# Reshaping a nanobody against a bacterial PIN domain protein

The nanobody covered a patch of a bacterial PIN domain-containing protein made up mainly of a helix face and a neighboring loop, where nonpolar side chains lay among exposed backbone groups. All structures and effects on binding described here were computed, not measured.

Target sequence: MKLLLDTHALLWWLSDNPTIREEAKKAIASADNLVFVSAVSAWEISMKRAMGKLTAPENISEALVANLFQPLPISVEHGEKVGKLPSYHKDPFDRMLIAQALSENLIVVTRDSQFAPYGLDILRA

Starting nanobody: QLQLVESGGGLVQAGGSMRLSCAASRNDDSILYGWHRQAPGKQRELVAKILGDSTGYADSVKGRFTISRDNTKNTVYLQMNSLKVEDTAVYYCAAGRYGSLSVYWGQGTQVTVSS

Co-folded model of the target and the binder:
């Protein structure tokens, strides 16, 4: 499987948070699966840390490598697709994740029910 | 504390094969090993990973590259077949652990694929 972690799922994984569902945890831990983390999650984490609204590791890039997660850059095509999304989800960071998952055929690991109306493949976190 | 040393790189013709080795100073089944590569002007990318008997591959190498390990030698291998010019890069061995914030890198070994 090709998984895309949403920002919260990434942070729960890195903090060993017990609230992650067992099915999602097993899928992320399987070497058979490719696990992607979007540049948009690094952007969201960096901004919210700077504003004092989030506690998170400072070096997300190193954490991704240590877990052998693949970084997913944002393309111009991803950016254009965001504007074409229906208005179910309002958060611009999550709208980018949705656009990327649709464009790249990724299974989104998330607990946010607002991802479902877009017709994505979802693994509940 | 964990030291990784890559070897086996060099020059090879397109369509050829090459095996890279990563000798680890210690080993246990919980260490997540990966091979990364960096082509000139490009970002470093994960190529293959192994944890115990489980393996995973980037789409660009799937079916052509095989990662394996020999626990008696504390060595991880990358067998590269059907090599293409775009496989030209410095290849790095990396070791981590799921949930970890720290990674260990080798020094890298150059692979050059000529047409």

Residues are numbered sequentially along each chain, not by an antibody scheme. The binder's CDR3 lay along the target helix carrying E62, V65, A66 and N67, and reached across to target W13. CDR2 met the target loop around A31, while framework residues touched target K2, V65 and L68. Each mutant was made from the best design so far, called the parent, and compared with it.

## The CDR2 and CDR3 contacts

K to Y at position 49 and S to I at position 100, when placed in the parent, shifted predicted binding unfavorably. Binder K49 had rested against target A31 and L68 and hydrogen-bonded to the backbone of N33. The mutant could not be placed reliably, so the loss of those contacts is only a possible cause.

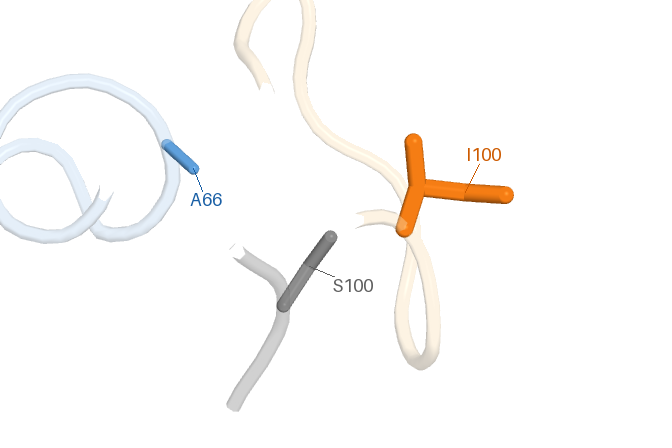
S to I at position 100 near target A66, laid onto the parent's pose, with the old side chain gray, the new one orange and the target blue. Here and below, any dashes link polar atoms that lie close in one sampled model; the description keeps to bonds found in a majority of the models.

By the model's reckoning, the mutant with S to Y at position 54 and L to M at position 101 was a weaker binder than the parent. Binder S54 had touched target A31, and binder L101 had leaned on target P57. With no trustworthy structure for the mutant, neither swap could be singled out.

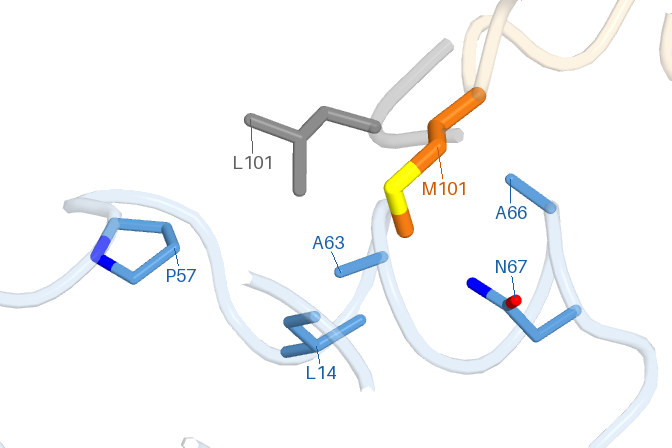
L to M at position 101, laid onto the parent's pose, near target L14, P57 and A63.

## CDR3 along the target helices

When V to A at position 103 was modeled, the complex was greatly stabilized. The valine had pressed against target E62, V65 and A66. Alanine kept the last two contacts and formed a hydrogen bond from its backbone to E62, while the backbone of binder L46 gained one to target Q70. The smaller side chain probably let the nanobody settle closer to the helix. This mutant became the parent.

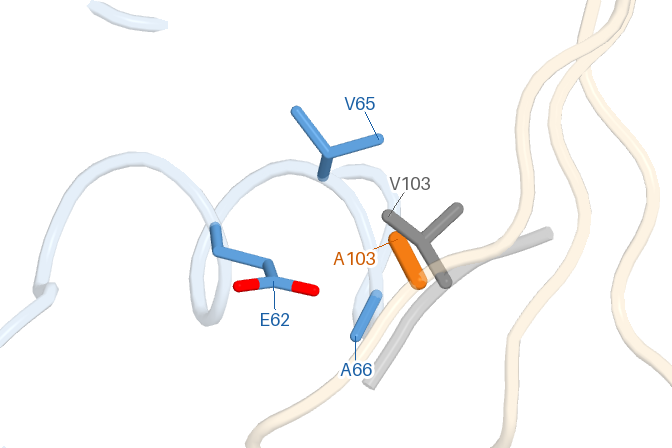
V to A at position 103, beside target E62, V65 and A66.

Much weaker binding was computed for Y to D at position 98 together with A to N at position 103. No dependable binding geometry emerged. Aspartate put a charge where tyrosine had covered target W13 and A29, and asparagine added polar bulk where alanine had fitted against the helix. Either could have been costly.

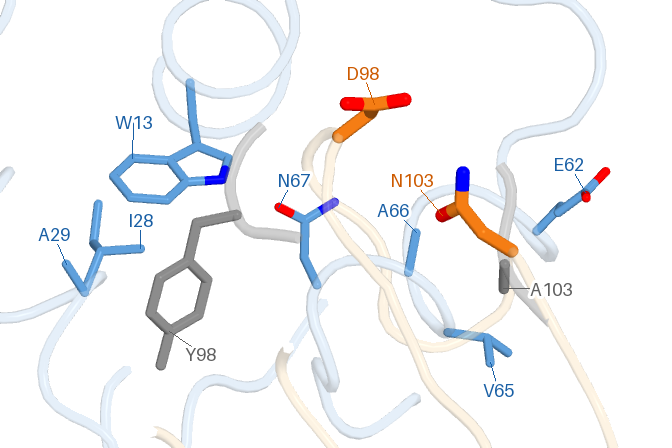
Y to D at position 98 and A to N at position 103, laid onto the parent's pose, near target W13, A29, E62 and V65.

With Y to R at position 98 alone, the binder was expected to hold the target less avidly. Arginine still reached target W13 and A29, but lost the tyrosine's contact with N67 and its hydrogen bond to the A29 backbone. A charged, flexible side chain may have been a poor match for this largely nonpolar spot.

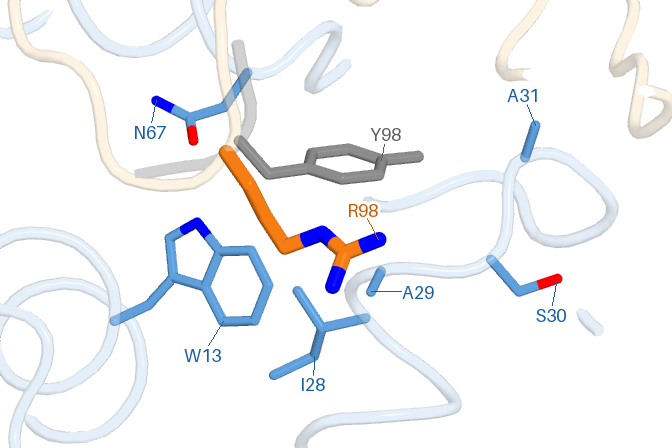
Y to R at position 98, with target W13, A29 and N67.

Placed in the parent, Y to L at position 98 and S to T at position 102 shifted predicted binding favorably. Leucine touched target W13 and A29 and gave up the same contacts as arginine had, which suggests that nonpolar character mattered more than the hydrogen bond. Binder residue 102 only grazed target E62 and A66 before and after, and binder S54 stopped packing against target A31. Neither swap was tested alone, and both were carried into the new parent.

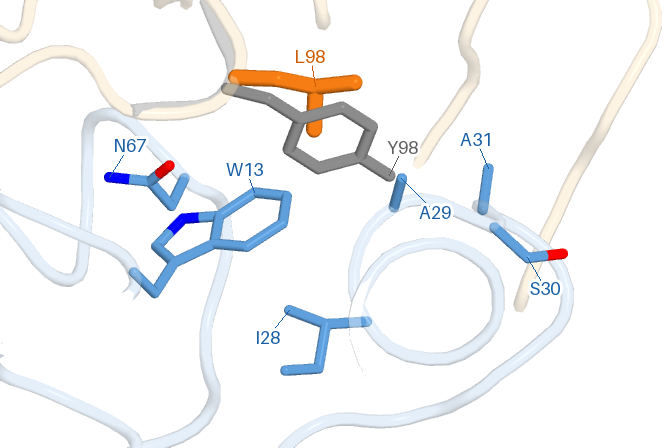
Y to L at position 98, with target W13, I28 and A29.

## Around CDR2 and the target loop

The model rated the mutant with Y to V at position 57 and S to F at position 100 a weaker binder than the parent. Residue 57 remained at the fringe of target L34, and residue 100 kept its backbone hydrogen bond to target N67. These unchanged contacts did not explain the decline.

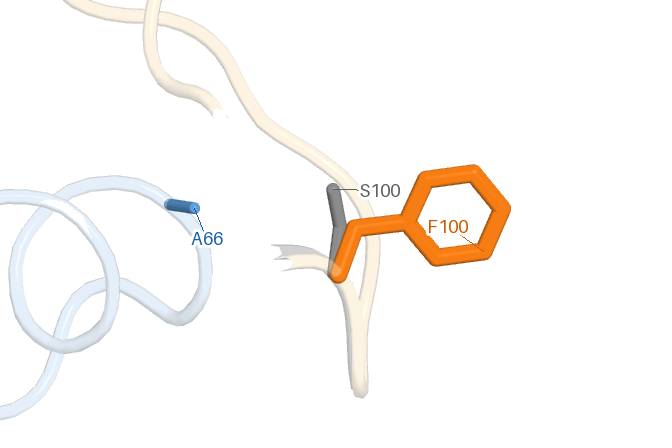
S to F at position 100, near target A66.

When K to D at position 49 and L to I at position 98 were modeled, the complex was strongly destabilized, and its arrangement became uncertain. Aspartate lacks both the reach that lysine used to touch target A31 and L68 and a side-chain donor for the N33 backbone. Isoleucine's different branching may also have disturbed the fit against target W13.

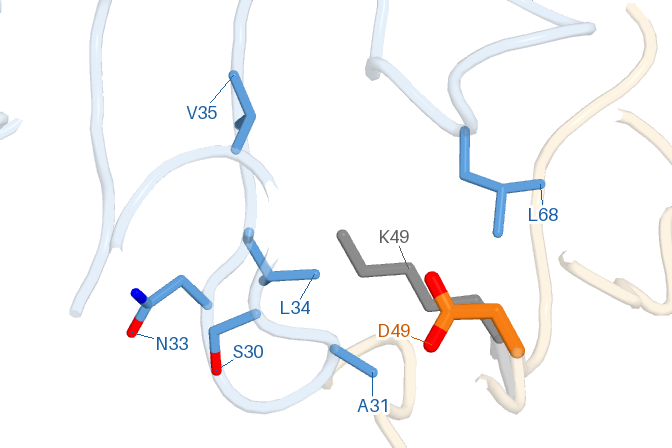
K to D at position 49, among target A31, N33 and L68.

Essentially unaltered binding was computed for L to G at position 51. The leucine had only brushed target A29 and A31. Glycine stayed marginally near A31, and binder S54 regained its packing there. The side chain at position 51 seemed to contribute little, and the parent was kept.

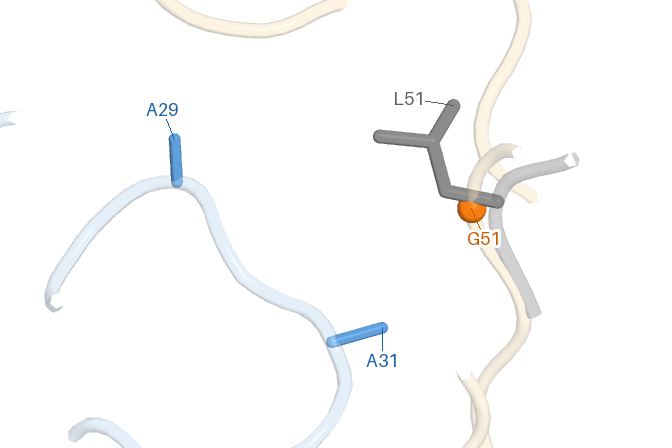
L to G at position 51, near target A29 and A31.

## The CDR3 turn beside target W13

With L to R at position 98 and G to K at position 99, the nanobody was predicted to bind far less avidly. Yet arginine kept the contacts with target W13 and A29 and hydrogen-bonded to the A29 backbone. Lysine retained the backbone bond to target N67, touched W13 and formed a salt bridge with D16. The added contacts did not account for the result, though stripping water from charged groups can cost more than their new bonds repay.

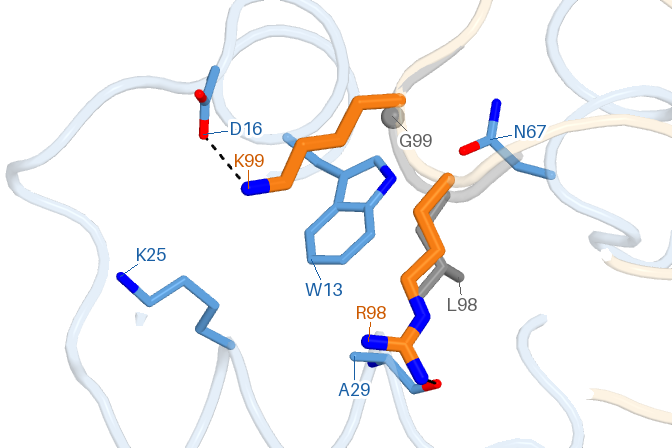
L to R at position 98 and G to K at position 99, with target W13, D16 and A29.

L to R at position 98 and G to I at position 99, introduced into the parent, shifted predicted binding sharply for the worse. Arginine now touched only target W13. Isoleucine lay against target W13 and D16 and kept the backbone bond to N67, but binder R97 lost its backbone pairing with target A66, hinting that the loop had been displaced.

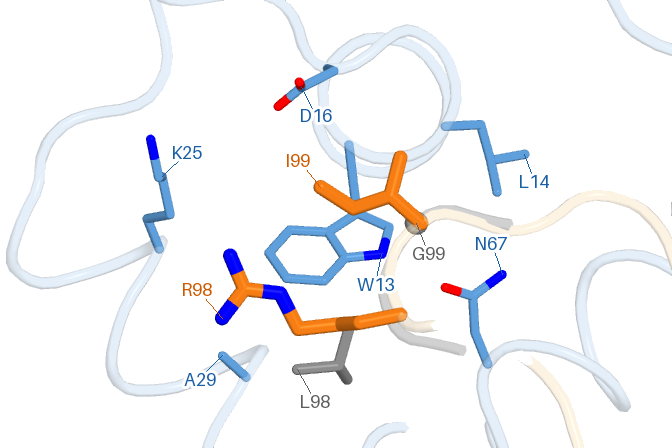
L to R at position 98 and G to I at position 99, with target W13, D16 and N67.

By the model's estimate, G to Y at position 99 with S to N at position 100 gave a weaker binder than the parent. Tyrosine spread over target W13, D16 and K25, and both positions kept their backbone bonds to target N67. Extra contact again brought no benefit, perhaps because this turn relied on a backbone shape that glycine adopts most easily.

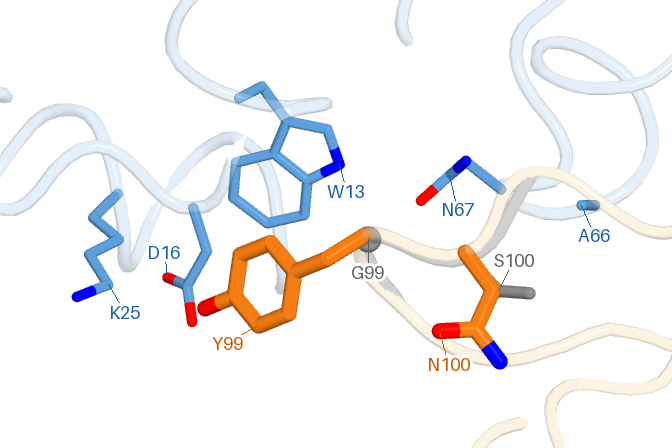
G to Y at position 99 and S to N at position 100, with target W13, D16, K25 and N67.

## The helix face and its flanks

When A to V at position 103 was modeled, the complex was greatly destabilized. Alanine had sat against target V65 and A66 with its backbone bonded to E62, whereas the valine mutant had no reliable placement. This reversal supported the idea that the site left room for little more than a methyl group.

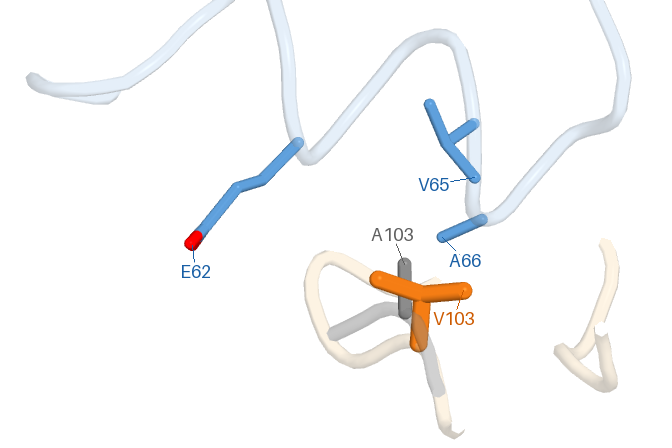
A to V at position 103, beside target E62, V65 and A66.

Weaker binding was computed for L to W at position 101. In the parent, leucine touched target L14 and P57. Tryptophan kept both, extended to target N59, I60 and A63, and added hydrogen bonds with N59 and the L14 backbone. The broader footprint left the loss unexplained, although fitting so large a ring may have strained the loop.

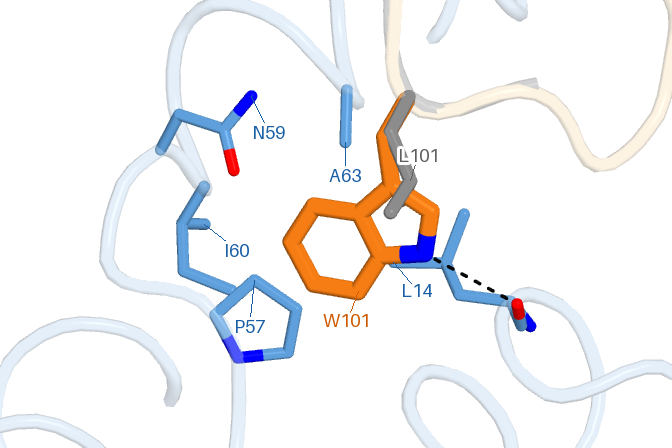
L to W at position 101, among target L14, P57, N59, I60 and A63.

With T to S at position 55 and G to I at position 99, the nanobody was expected to bind less avidly. Residue 55 stayed at the edge of target A31 and D32, and binder S54 regained its packing against A31. Isoleucine again met target W13 and D16 while keeping the backbone bond to N67. Losing the glycine was the likelier cause, though it was never replaced on its own.

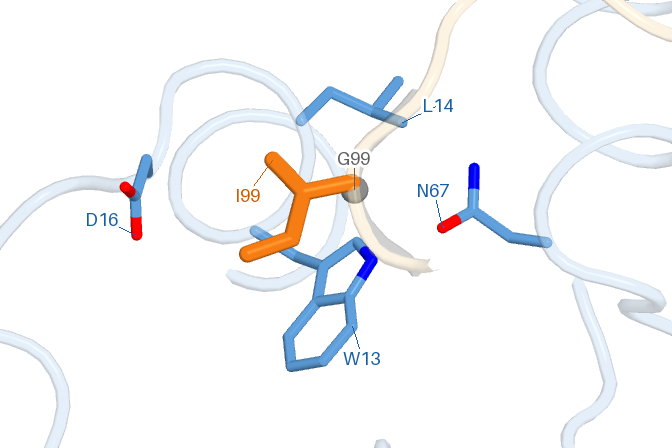
G to I at position 99, with target W13, D16 and N67.

A to M at position 94, when placed in the parent, caused a large unfavorable shift in predicted binding. Alanine had scarcely reached target V65 and L68, and methionine pressed on both. Binder L46 then lost its contact with target L68 and its backbone bond to Q70, and binder L101 left target L14. New packing of binder L46 on target Q70 and binder S54 on target A31 did not compensate. The longer side chain probably acted as a wedge.

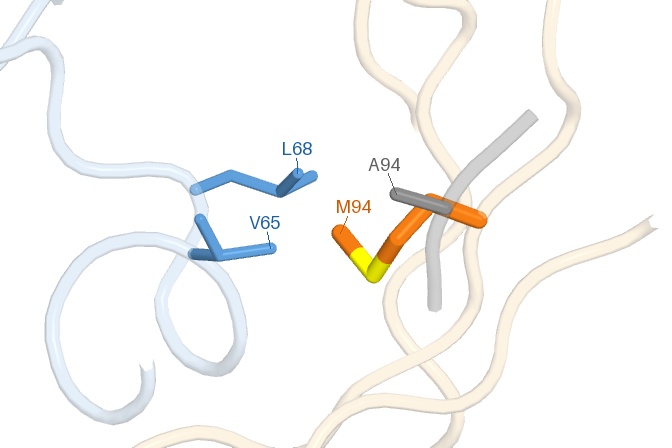
A to M at position 94, facing target V65 and L68.

## The CDR2 backbone

By the model's reckoning, the mutant with G to N at position 56 was a far weaker binder than the parent. Glycine had paired backbone to backbone with target A31. Asparagine lost that bond, instead touching target D32 and L34 and hydrogen-bonding to the D32 backbone. Its side chain apparently kept the two main chains from meeting as before.

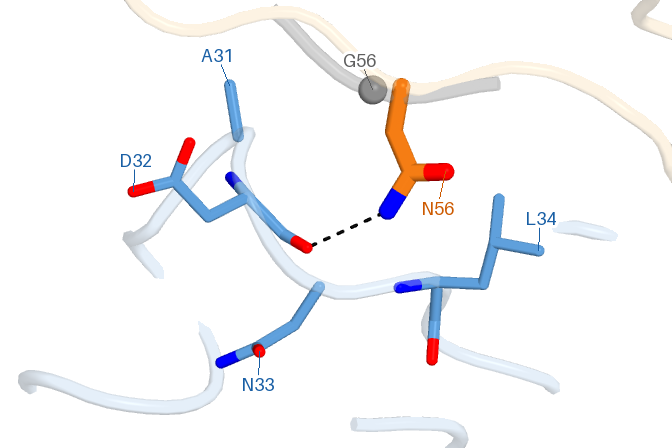
G to N at position 56, with target A31, D32 and L34.

## What this surface wants from a binder

The best design carried V to A at position 103, Y to L at position 98 and S to T at position 102. Its predicted binding was far better than that of the starting nanobody, with moderate confidence in the modeled interface.

Final nanobody: QLQLVESGGGLVQAGGSMRLSCAASRNDDSILYGWHRQAPGKQRELVAKILGDSTGYADSVKGRFTISRDNTKNTVYLQMNSLKVEDTAVYYCAAGRLGSLTAYWGQGTQVTVSS

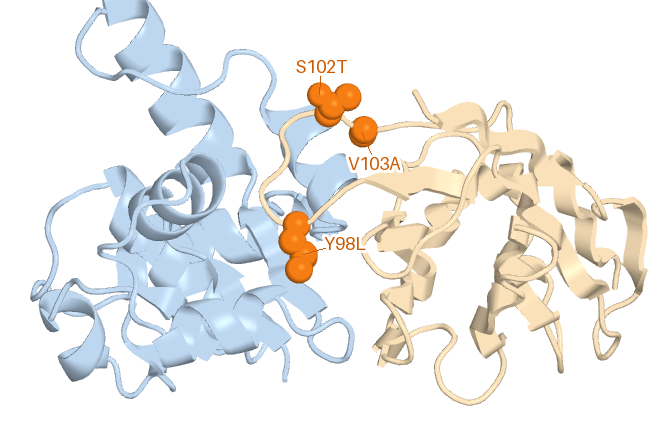
The final complex, with the target pale blue, the binder pale orange and the side chains that differ from the start as orange spheres.

The predictions favored a close fit held by backbone hydrogen bonds, from binder G56 to target A31, binder R97 to target A66, binder G99 and S100 to target N67, and binder A103 to target E62. The clearest preference was for a small side chain at position 103. Glycine at 56 and alanine at 94 each beat a larger replacement, as did glycine at 99, though only in paired swaps.

Moderately sized nonpolar side chains suited the flanks: leucine at 101 against target L14 and P57, and probably leucine at 98 against target W13 and A29. Binder K49 appeared worth keeping, while position 51 tolerated losing its side chain. Binder L32, L46 and W105 covered the target patch around V65 and L68, and binder D59 formed a salt bridge with target K2, but none of these was varied.

The predictions argued against charge at position 98 and against added bulk where the chains approached closely, even when the larger residue made more contacts.